Scientist: The surface this nanobody covers on YrdA, from Bacillus subtilis, is a long loop and parts of the neighbouring helices.

The target sequence is MFQTLDHFLKSWEFEADATQKLLNSLTDESLKQEITSQNWTLGRIAWHTVAAIGIITSNTDLTFQAPAEDYPVPTSAQFIADSYHQASNAFVQALKTQWTDHTLQERINFIGQQMPNGSLLMFLIQHQNHHRGQMTVLMRQAGLTVPGIYGPAKEEWAKFGLEAPKM

The starting nanobody, numbered sequentially rather than by an antibody scheme, is EVQLVESGGGLVQPGGSLTLSCAASGSTFSIFTMAWYRQAPGKKRELVAGILPSGGPDYMDSVKGRFTISRDNAKNSVYLQMNSLRAEDTAVYYCAAHVNPYGLLGRSESYWGQGTLVTVSS

Modelled complex:
């Protein structure tokens, strides 16, 4: 679990940017992509990923404005991407103003299990990553270009004082 | 609590235009996702268009390019401009507010107006 709020916020910045990049690459047509008619579409998974920020954190005392989960799966990719941007920003601001490092150790009930807030925040990141994995597969099936997720772009290595990997 | 009042419905010929208005009462309109739904006789209510607090729109496929949703946060109002109307657009149109209560995101609520009838007939 996260021990400091600053450590979580740095991790979230990276993870949320990754999710945002995928959502920004969606097209209205691509939202219909599915494996079978019995499985979630790309649009359904994307919208769930947006709503999950609020759904998961609703188990805590954190308050912020997030998209209503009862809104139907949007047909506009831009609507989904904008909703994520707003939800992530509101979540970050709520953390900075309402929580401290000590708050991460406070325990809450999540699905009948007692856990620290820091563990719930780890679960949120794992949940986002899980659905990004689903989205990248469906995006490739829909013929979309999939942005890099767990690595800097070649040009970004120099910002960190590092050489880009030869591989 | 949010109260929503639709207006602007009526009878119009195919190919015609109509503007629906929805006035909201309550202190937090500017943070709601607002939407228009419609229900034809004997059919389920369906989303027509939605609009984020920031103004980003969402449309069902059959109305893209014909309908435009907009909002005026200063007037607590949302609008639906309907152009190139067709007989299949005949329905009762409902304004809705999708609300996420502070601190209780697992308990979303939708508030609904009473509806305004749009009839497209020659």
């Amino acid at each position: 679990m996260f021990q400091t709020l600053d450590h979580f916020l740095k991790s979230w910045e990276f993870e949320a940017d990754a999710t945002q990049k995928l959502l920004n690459s969606l097209t209205d047509e691509s939202l219909k992509q599915e494996i079978t008619s019995q499985n979630w579409t790309l649009g359904r998974i994307a919208w769930h990923t947006v709503a999950a920020i609020g759904i998961i954190t609703s188990n805590t005392d954190l308050t912020f404005q997030a998209p209503a989960e009862d809104y139907p799966v949007p047909t506009s990719a831009q609507f989904i991407a904008d909703s994520y941007h707003q939800a992530s920003n509101a979540f970050v601001q709520a953390l900075k103003t309402q929580w401290t490092d000590h708050t991460l150790q406070e325990r809450i009930n999540f699905i009948g299990q007692q856990m620290p807030n820091g563990s719930l925040l780890m679960f949120l990141i794992q949940h986002q990553n899980h659905h990004r994995g689903q989205m990248t597969v469906l995006m490739r099936q829909a013929g979309l270009t999939v942005p890099g997720i767990y690595g800097p772009a070649k040009e970004e290595w120099a910002k960190f004082g590092l050489e880009a990997p030869k591989m | 609590e949010v109260q929503l009042v639709e207006s602007g419905g009526g009878l119009v010929q195919p190919g015609g235009s109509l503007t629906l208005s929805c006035a909201a009462s309550g202190s937090t309109f500017s943070i709601f996702t607002m939407a228009w739904y419609r229900q034809a006789p004997g059919k389920k209510r369906e989303l027509v268009a939605g609009i984020l607090p920031s103004g980003g729109p969402d449309y069902m496929d059959s109305v893209k390019g014909r309908f435009t949703i907009s909002r005026d946060n200063a007037k607590n109002s949302v609008y639906l401009q309907m152009n190139s109307l067709r007989a299949e657009d005949t329905a009762v149109y409902y304004c809705a507010a999708h609300v996420n209560p502070y601190g209780l995101l697992g308990r979303s609520e939708s508030y609904w107006g009473q509806g305004t009838l749009v009839t497209v007939s020659s």

What holds them together?

Colleague: The structures and all effects on binding are computed predictions, not measurements. Binder D58, in CDR2, hydrogen-bonds to target Y71, T75 and S76. CDR3 runs along the target loop from T63 to Y71, and framework D61 and K64 form salt bridges with target K32 and D28.

Scientist: Does the CDR3 variant with H98F, N100S and S108R weaken or strengthen the association?

Colleague: It is predicted to weaken it, so the start remains our reference, the best design so far. Binder F98 lacks histidine's hydrogen bond to target D70, although R108 forms a salt bridge there and S100 still bonds to the target backbone. No single change can be blamed.

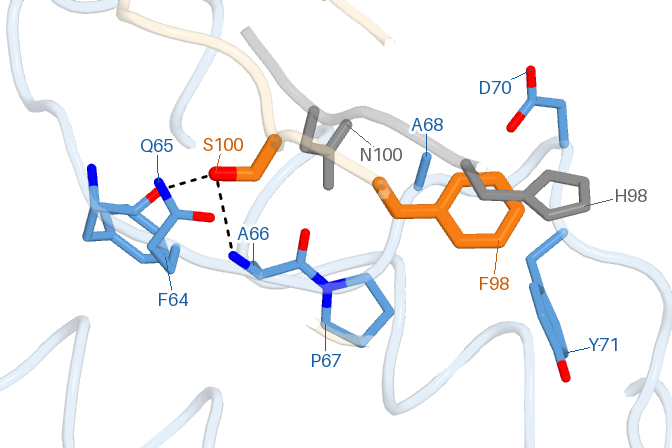
N100S and H98F beside target F64 to A68, D70 and Y71, with old side chains gray, new ones orange and target residues blue. The close-ups each come from a single predicted structure, whose polar contacts are dashed; some don't hold up in repeat predictions, and the text doesn't count them.

Scientist: With T33V, D58V and N100K, does it bind more tightly than the reference?

Colleague: No, far less tightly in the prediction, which finds no reliable pose. In the reference, binder T33 rests against target Y71, while D58 and N100 hydrogen-bond to the target loop. Valine's side chain cannot make aspartate's bonds, which plausibly contributes.

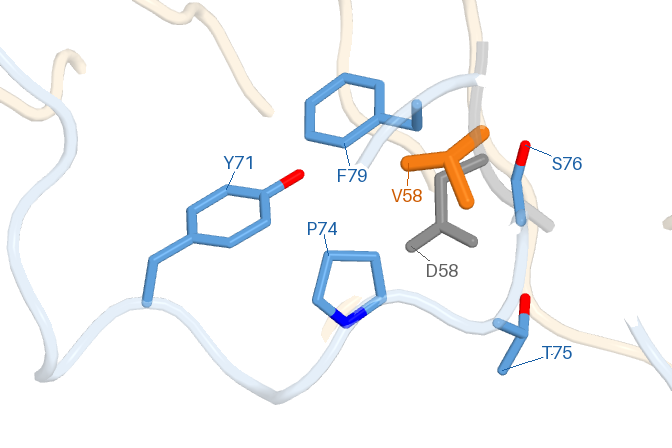
D58V among target Y71, P74, T75, S76 and F79.

Scientist: Tell me whether Y102F gains or loses affinity.

Colleague: Neither; predicted affinity is about the same. This CDR3 ring moves from target T63 and Q65 to G54, S58 and A66, suggesting that its hydroxyl is dispensable here. The reference keeps tyrosine.

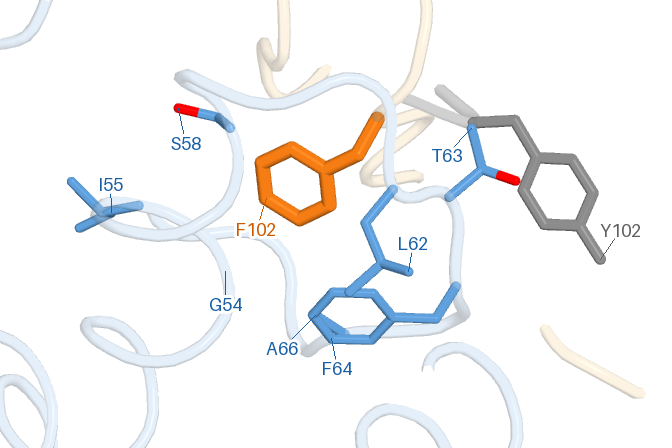
Y102F near target G54, S58, T63 and A66.

Scientist: Do G56V, D58F and L105E together weaken or strengthen the association?

Colleague: They weaken the computed association greatly, leaving the binder's placement uncertain. Binder G56 only grazes target F79, and L105 brushes target I55, S58 and E69. Replacing the extensively bonded D58 with a nonpolar ring seems the likeliest cause, though it is not isolated.

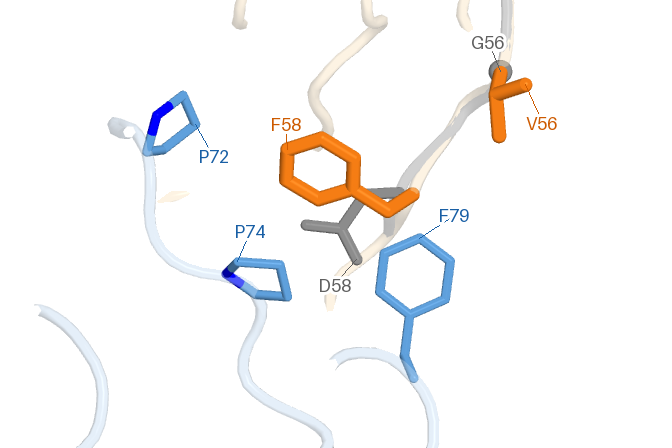
D58F and G56V near target P72, P74 and F79, with the old binder laid onto the new pose.

Scientist: Does L104R, in CDR3, bind more tightly?

Colleague: Yes, it is predicted to, and it becomes the reference. Leucine has no consistent target contact, whereas arginine lightly touches target S58 and T60, and binder G103 gains a backbone hydrogen bond with target L62. A less hydrophobic residue may suit this edge of the interface.

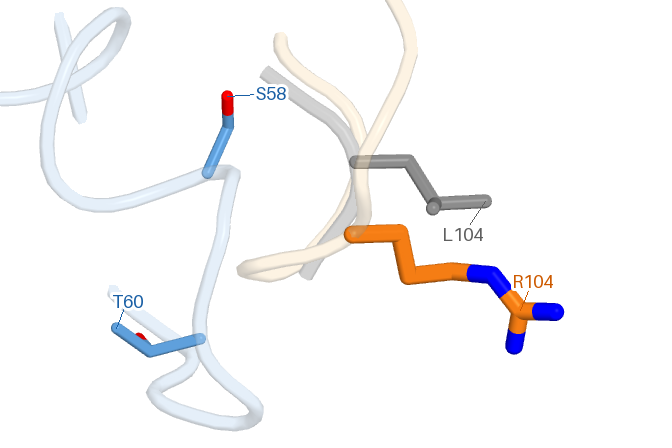
L104R beside target S58 and T60.

Scientist: Does G106P gain or lose affinity?

Colleague: Neither, as modelled, so it is not kept. Like glycine, this CDR3 proline just brushes target S58. Binder G103 loses its backbone bond to target L62, while it and Y102 bond to target F64, perhaps an even trade.

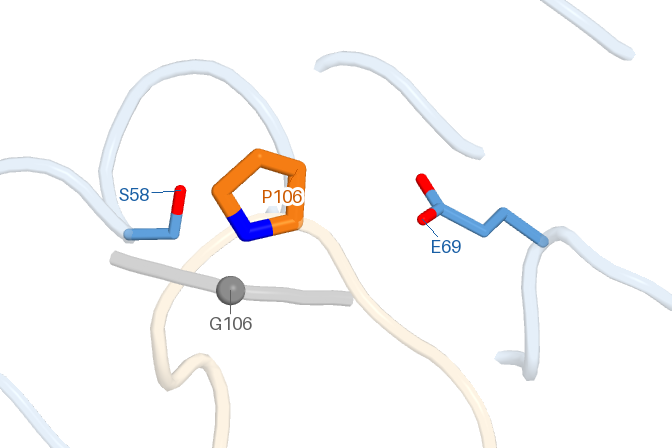
G106P beside target S58 and E69.

Scientist: What do G50I, L52W and D58Y, all in CDR2, do to the association?

Colleague: They are predicted to weaken it severely, with no dependable pose. In the reference, binder G50 lies near target Y71 and F79, and L52 sits against target F79, D82 and S83. Larger side chains may crowd this patch, and the carboxylate of binder D58 is gone too.

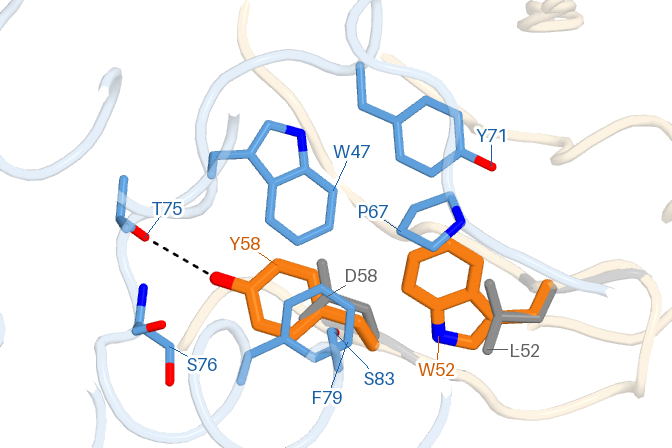
D58Y and L52W near target Y71, T75, F79 and S83, with the old binder laid onto the new pose.

Scientist: Does G103S bind more tightly than the reference?

Colleague: No, about as tightly by prediction, and glycine stays. Serine loses the backbone bond to target L62 and only skims S58. Nearby binder N100 and Y102 find other packing, which may compensate.

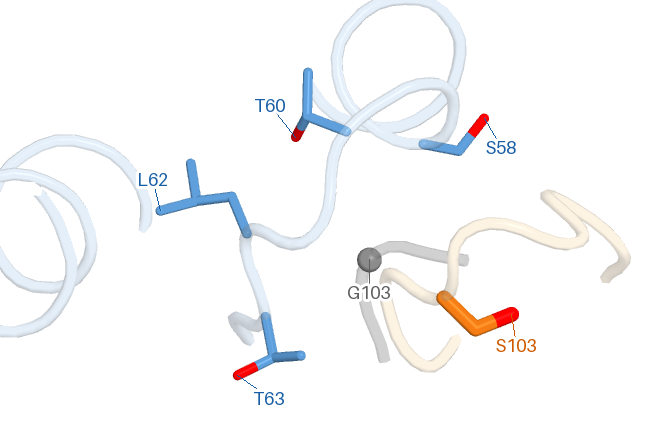
G103S near target S58, T60, L62 and T63.

Scientist: Tell me whether P57A with H98M and S108G gains or loses affinity.

Colleague: Neither; computed affinity holds and the reference stands, although the pose shifts. Binder position 57 stays peripheral, M98 trades target D70 and Y71 for A68, and G108 releases target A68 and E69. Binder D58 loses its bond to target Y71, while K64 gains one to target T75. The contacts do not explain why the losses cost so little.

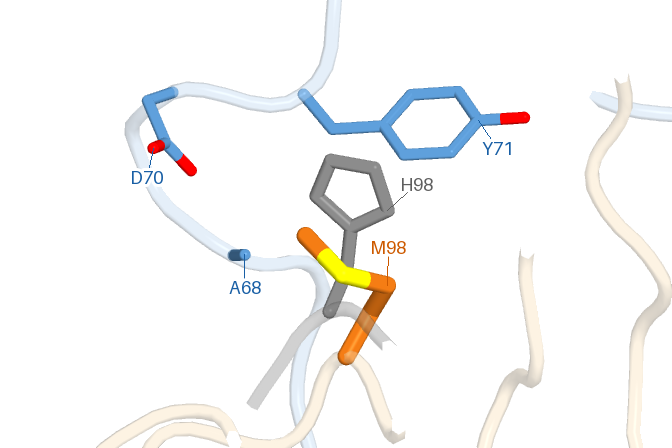
H98M beside target A68, D70 and Y71.

Scientist: Does G56T weaken or strengthen the association?

Colleague: It strengthens the predicted association and joins R104 in the reference. Where glycine hardly reaches target F79, this CDR2 threonine packs against Q78, F79 and D82 on the target helix and hydrogen-bonds to D82. Its methyl and hydroxyl groups probably suit a patch that is partly aromatic and partly polar.

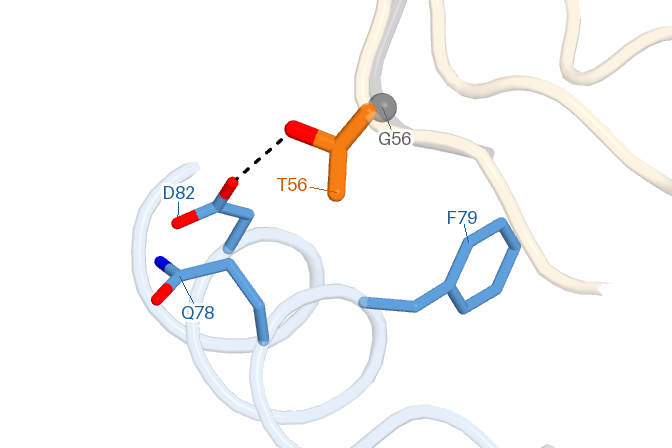
G56T against target Q78, F79 and D82.

Scientist: Does I31T, in CDR1, bind more tightly?

Colleague: No, just as tightly in the model, so the reference stands. The smaller side chain gives up isoleucine's packing against target Q65. New contacts elsewhere, including binder Y37 against target P72, may offset that.

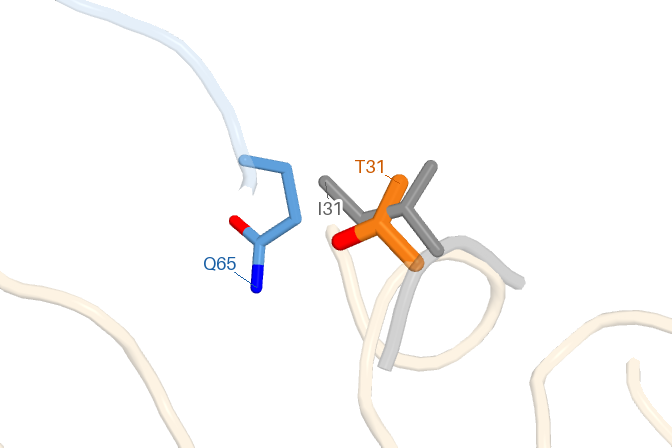
I31T beside target Q65.

Scientist: Is affinity gained or lost with R104A?

Colleague: Neither is predicted, and arginine stays. Arginine grazes target S58, and alanine just as lightly meets target T63 to Q65. That suggests the earlier gain owes more to removing leucine than to adding a charge.

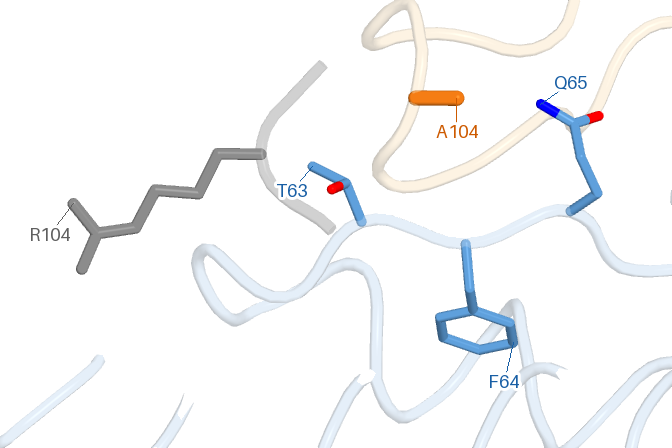
R104A near target T63, F64 and Q65, with the old binder laid onto the new pose.

Scientist: With binder T56 now present, does G103S weaken or strengthen the association?

Colleague: It does neither in the prediction and is not kept. Glycine's faint contacts around target T57 to T63 give way to serine packing against target D61. This part of CDR3 seems to accept either small residue.

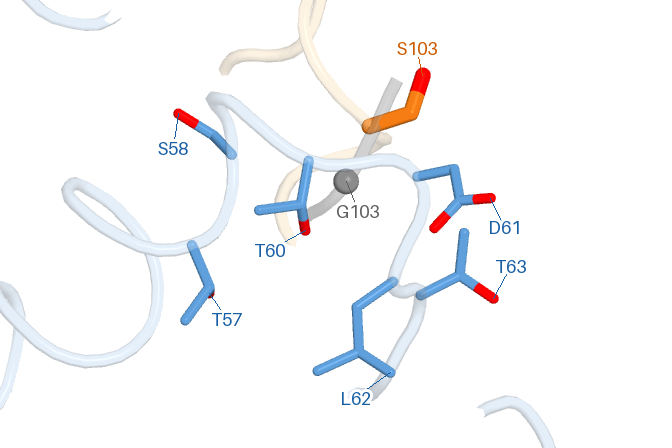
G103S near target T57, S58 and T60 to T63.

Scientist: Does the variant with H98Y, V99G and S108R bind more tightly?

Colleague: No, it is expected to bind about as tightly, leaving the reference in place. Binder Y98 still lies against target A68 and Y71, G99 remains marginal, and R108 finds no stable partner. Binder positions 98 and 110 lose their hydrogen bonds to target D70, possibly balanced by new bonds from the binder backbone to target Q65 and T63.

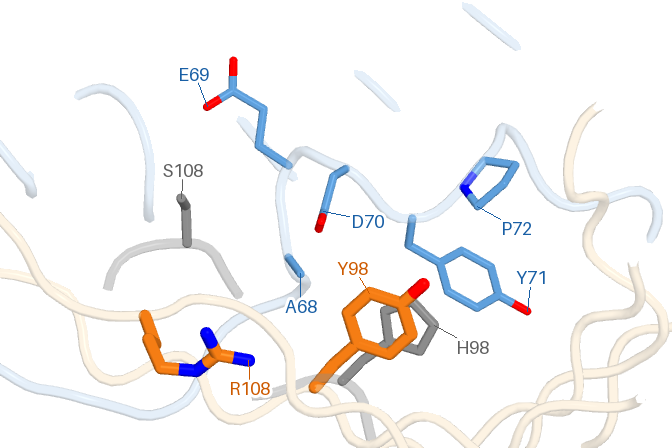
H98Y and S108R beside target A68 to P72.

Scientist: Tell me whether I31T with N100G and P101I gains or loses affinity.

Colleague: It gains slightly in predicted affinity, and all three changes enter the reference. Binder T31 now hydrogen-bonds to target Q65. G100 bonds backbone to backbone with target A66, replacing asparagine's side-chain bonds, and I101 brushes target F64 and Q65 where proline has no lasting contact. Binder Y102 adds bonds to the backbone of target F64 and E69. A more flexible CDR3 may settle better, but the credit cannot be divided.

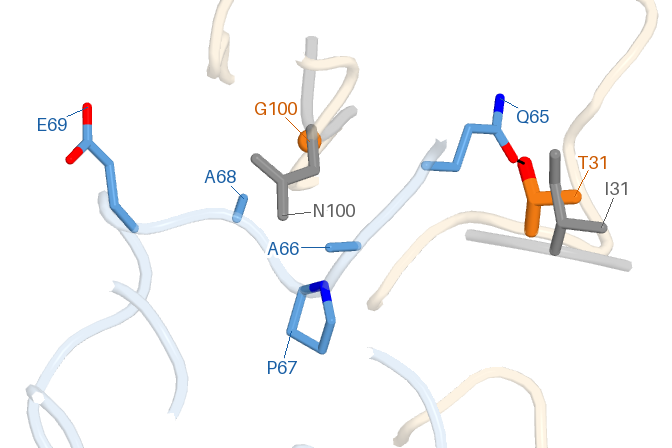
N100G and I31T along target Q65 to E69.

Scientist: Does the reversal T31I weaken or strengthen the association?

Colleague: Neither, as computed, so threonine stays. Isoleucine loses the hydrogen bond to target Q65, while binder S54 gains one to target Q86. The bond from position 31 therefore looks dispensable.

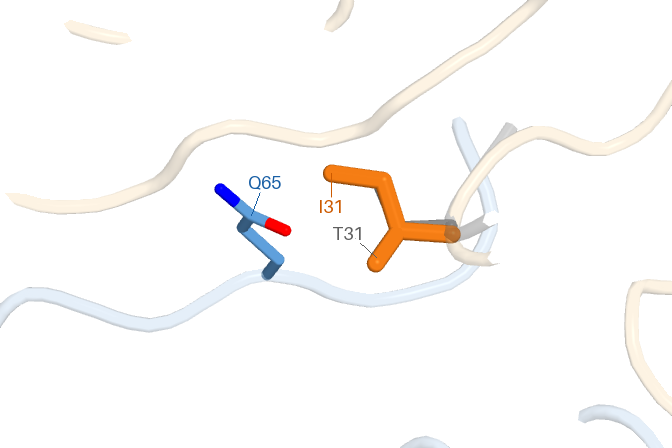
T31I beside target Q65.

Scientist: Does S110T, in CDR3, bind more tightly?

Colleague: No, modelled binding is about equal, and serine stays. Both residues offer a hydroxyl that bonds to target D70. A new salt bridge between binder R104 and target D61 brings no evident benefit.

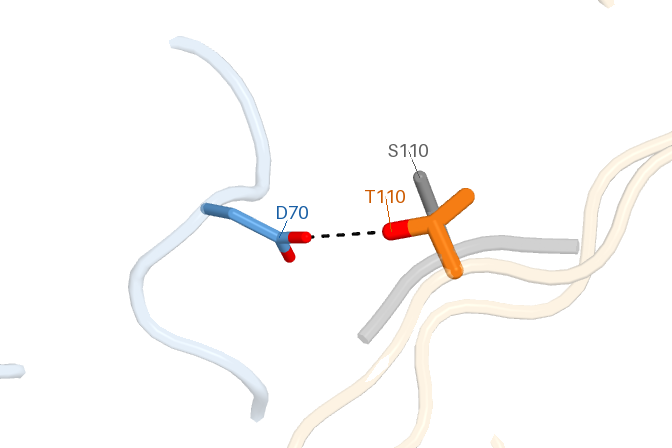
S110T beside target D70.

Scientist: Do I51L, S108H and E109V together gain or lose affinity?

Colleague: Neither; predicted affinity is level, so none is kept. Binder positions 51 and 109 still only skim target F79 and D70, respectively. H108 loses serine's packing against target A68 and its bond to the E69 backbone, perhaps offset by new bonds from binder S54 and Y102 to target Q86 and E69.

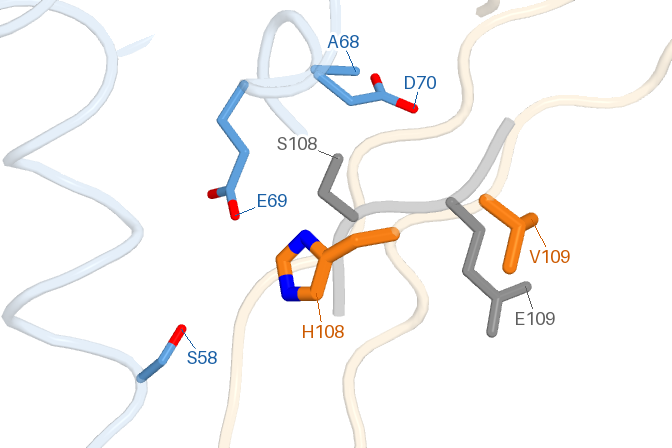
S108H and E109V near target S58, A68, E69 and D70.

Scientist: Which variant ranks best overall?

Colleague: The one carrying I31T, G56T, N100G, P101I and L104R, which is predicted to bind far better than the start, with a confidently modelled interface.

Its sequence is EVQLVESGGGLVQPGGSLTLSCAASGSTFSTFTMAWYRQAPGKKRELVAGILPSGTPDYMDSVKGRFTISRDNAKNSVYLQMNSLRAEDTAVYYCAAHVGIYGRLGRSESYWGQGTLVTVSS

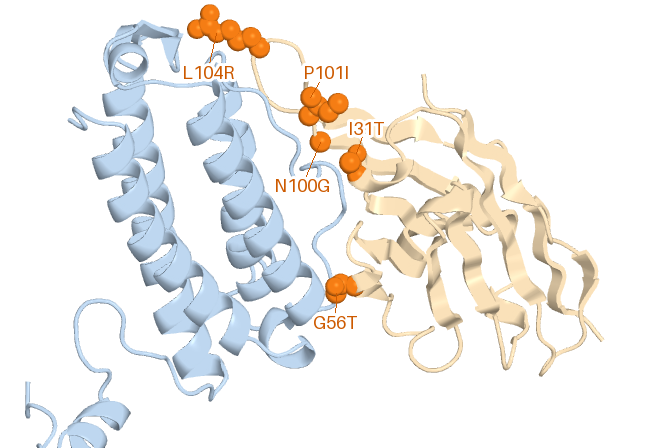
The final complex, with the target pale blue, the binder pale orange and side chains that differ from the start as orange spheres.

Scientist: So what does this target want from a binder?

Colleague: The predictions favor a closely fitted CDR2: aspartate at 58 to hydrogen-bond with target Y71, T75 and S76, leucine at 52 against target F79 and D82, and threonine at 56 to pack and bond on the same helix. Around these, binder T33, Y37 and L47 cover target Y71 and P72, and the framework salt bridges persist.

In CDR3, they favor backbone hydrogen bonds to target F64 and A66, with an aromatic ring at binder 102 and arginine or alanine rather than leucine at 104. Binder H98 and a hydroxyl at 110 engage target D70, although some variants do without those bonds. The main thing to avoid is a nonpolar or aromatic replacement for binder D58. Every variant with one is predicted to bind far worse, though each carries other changes too.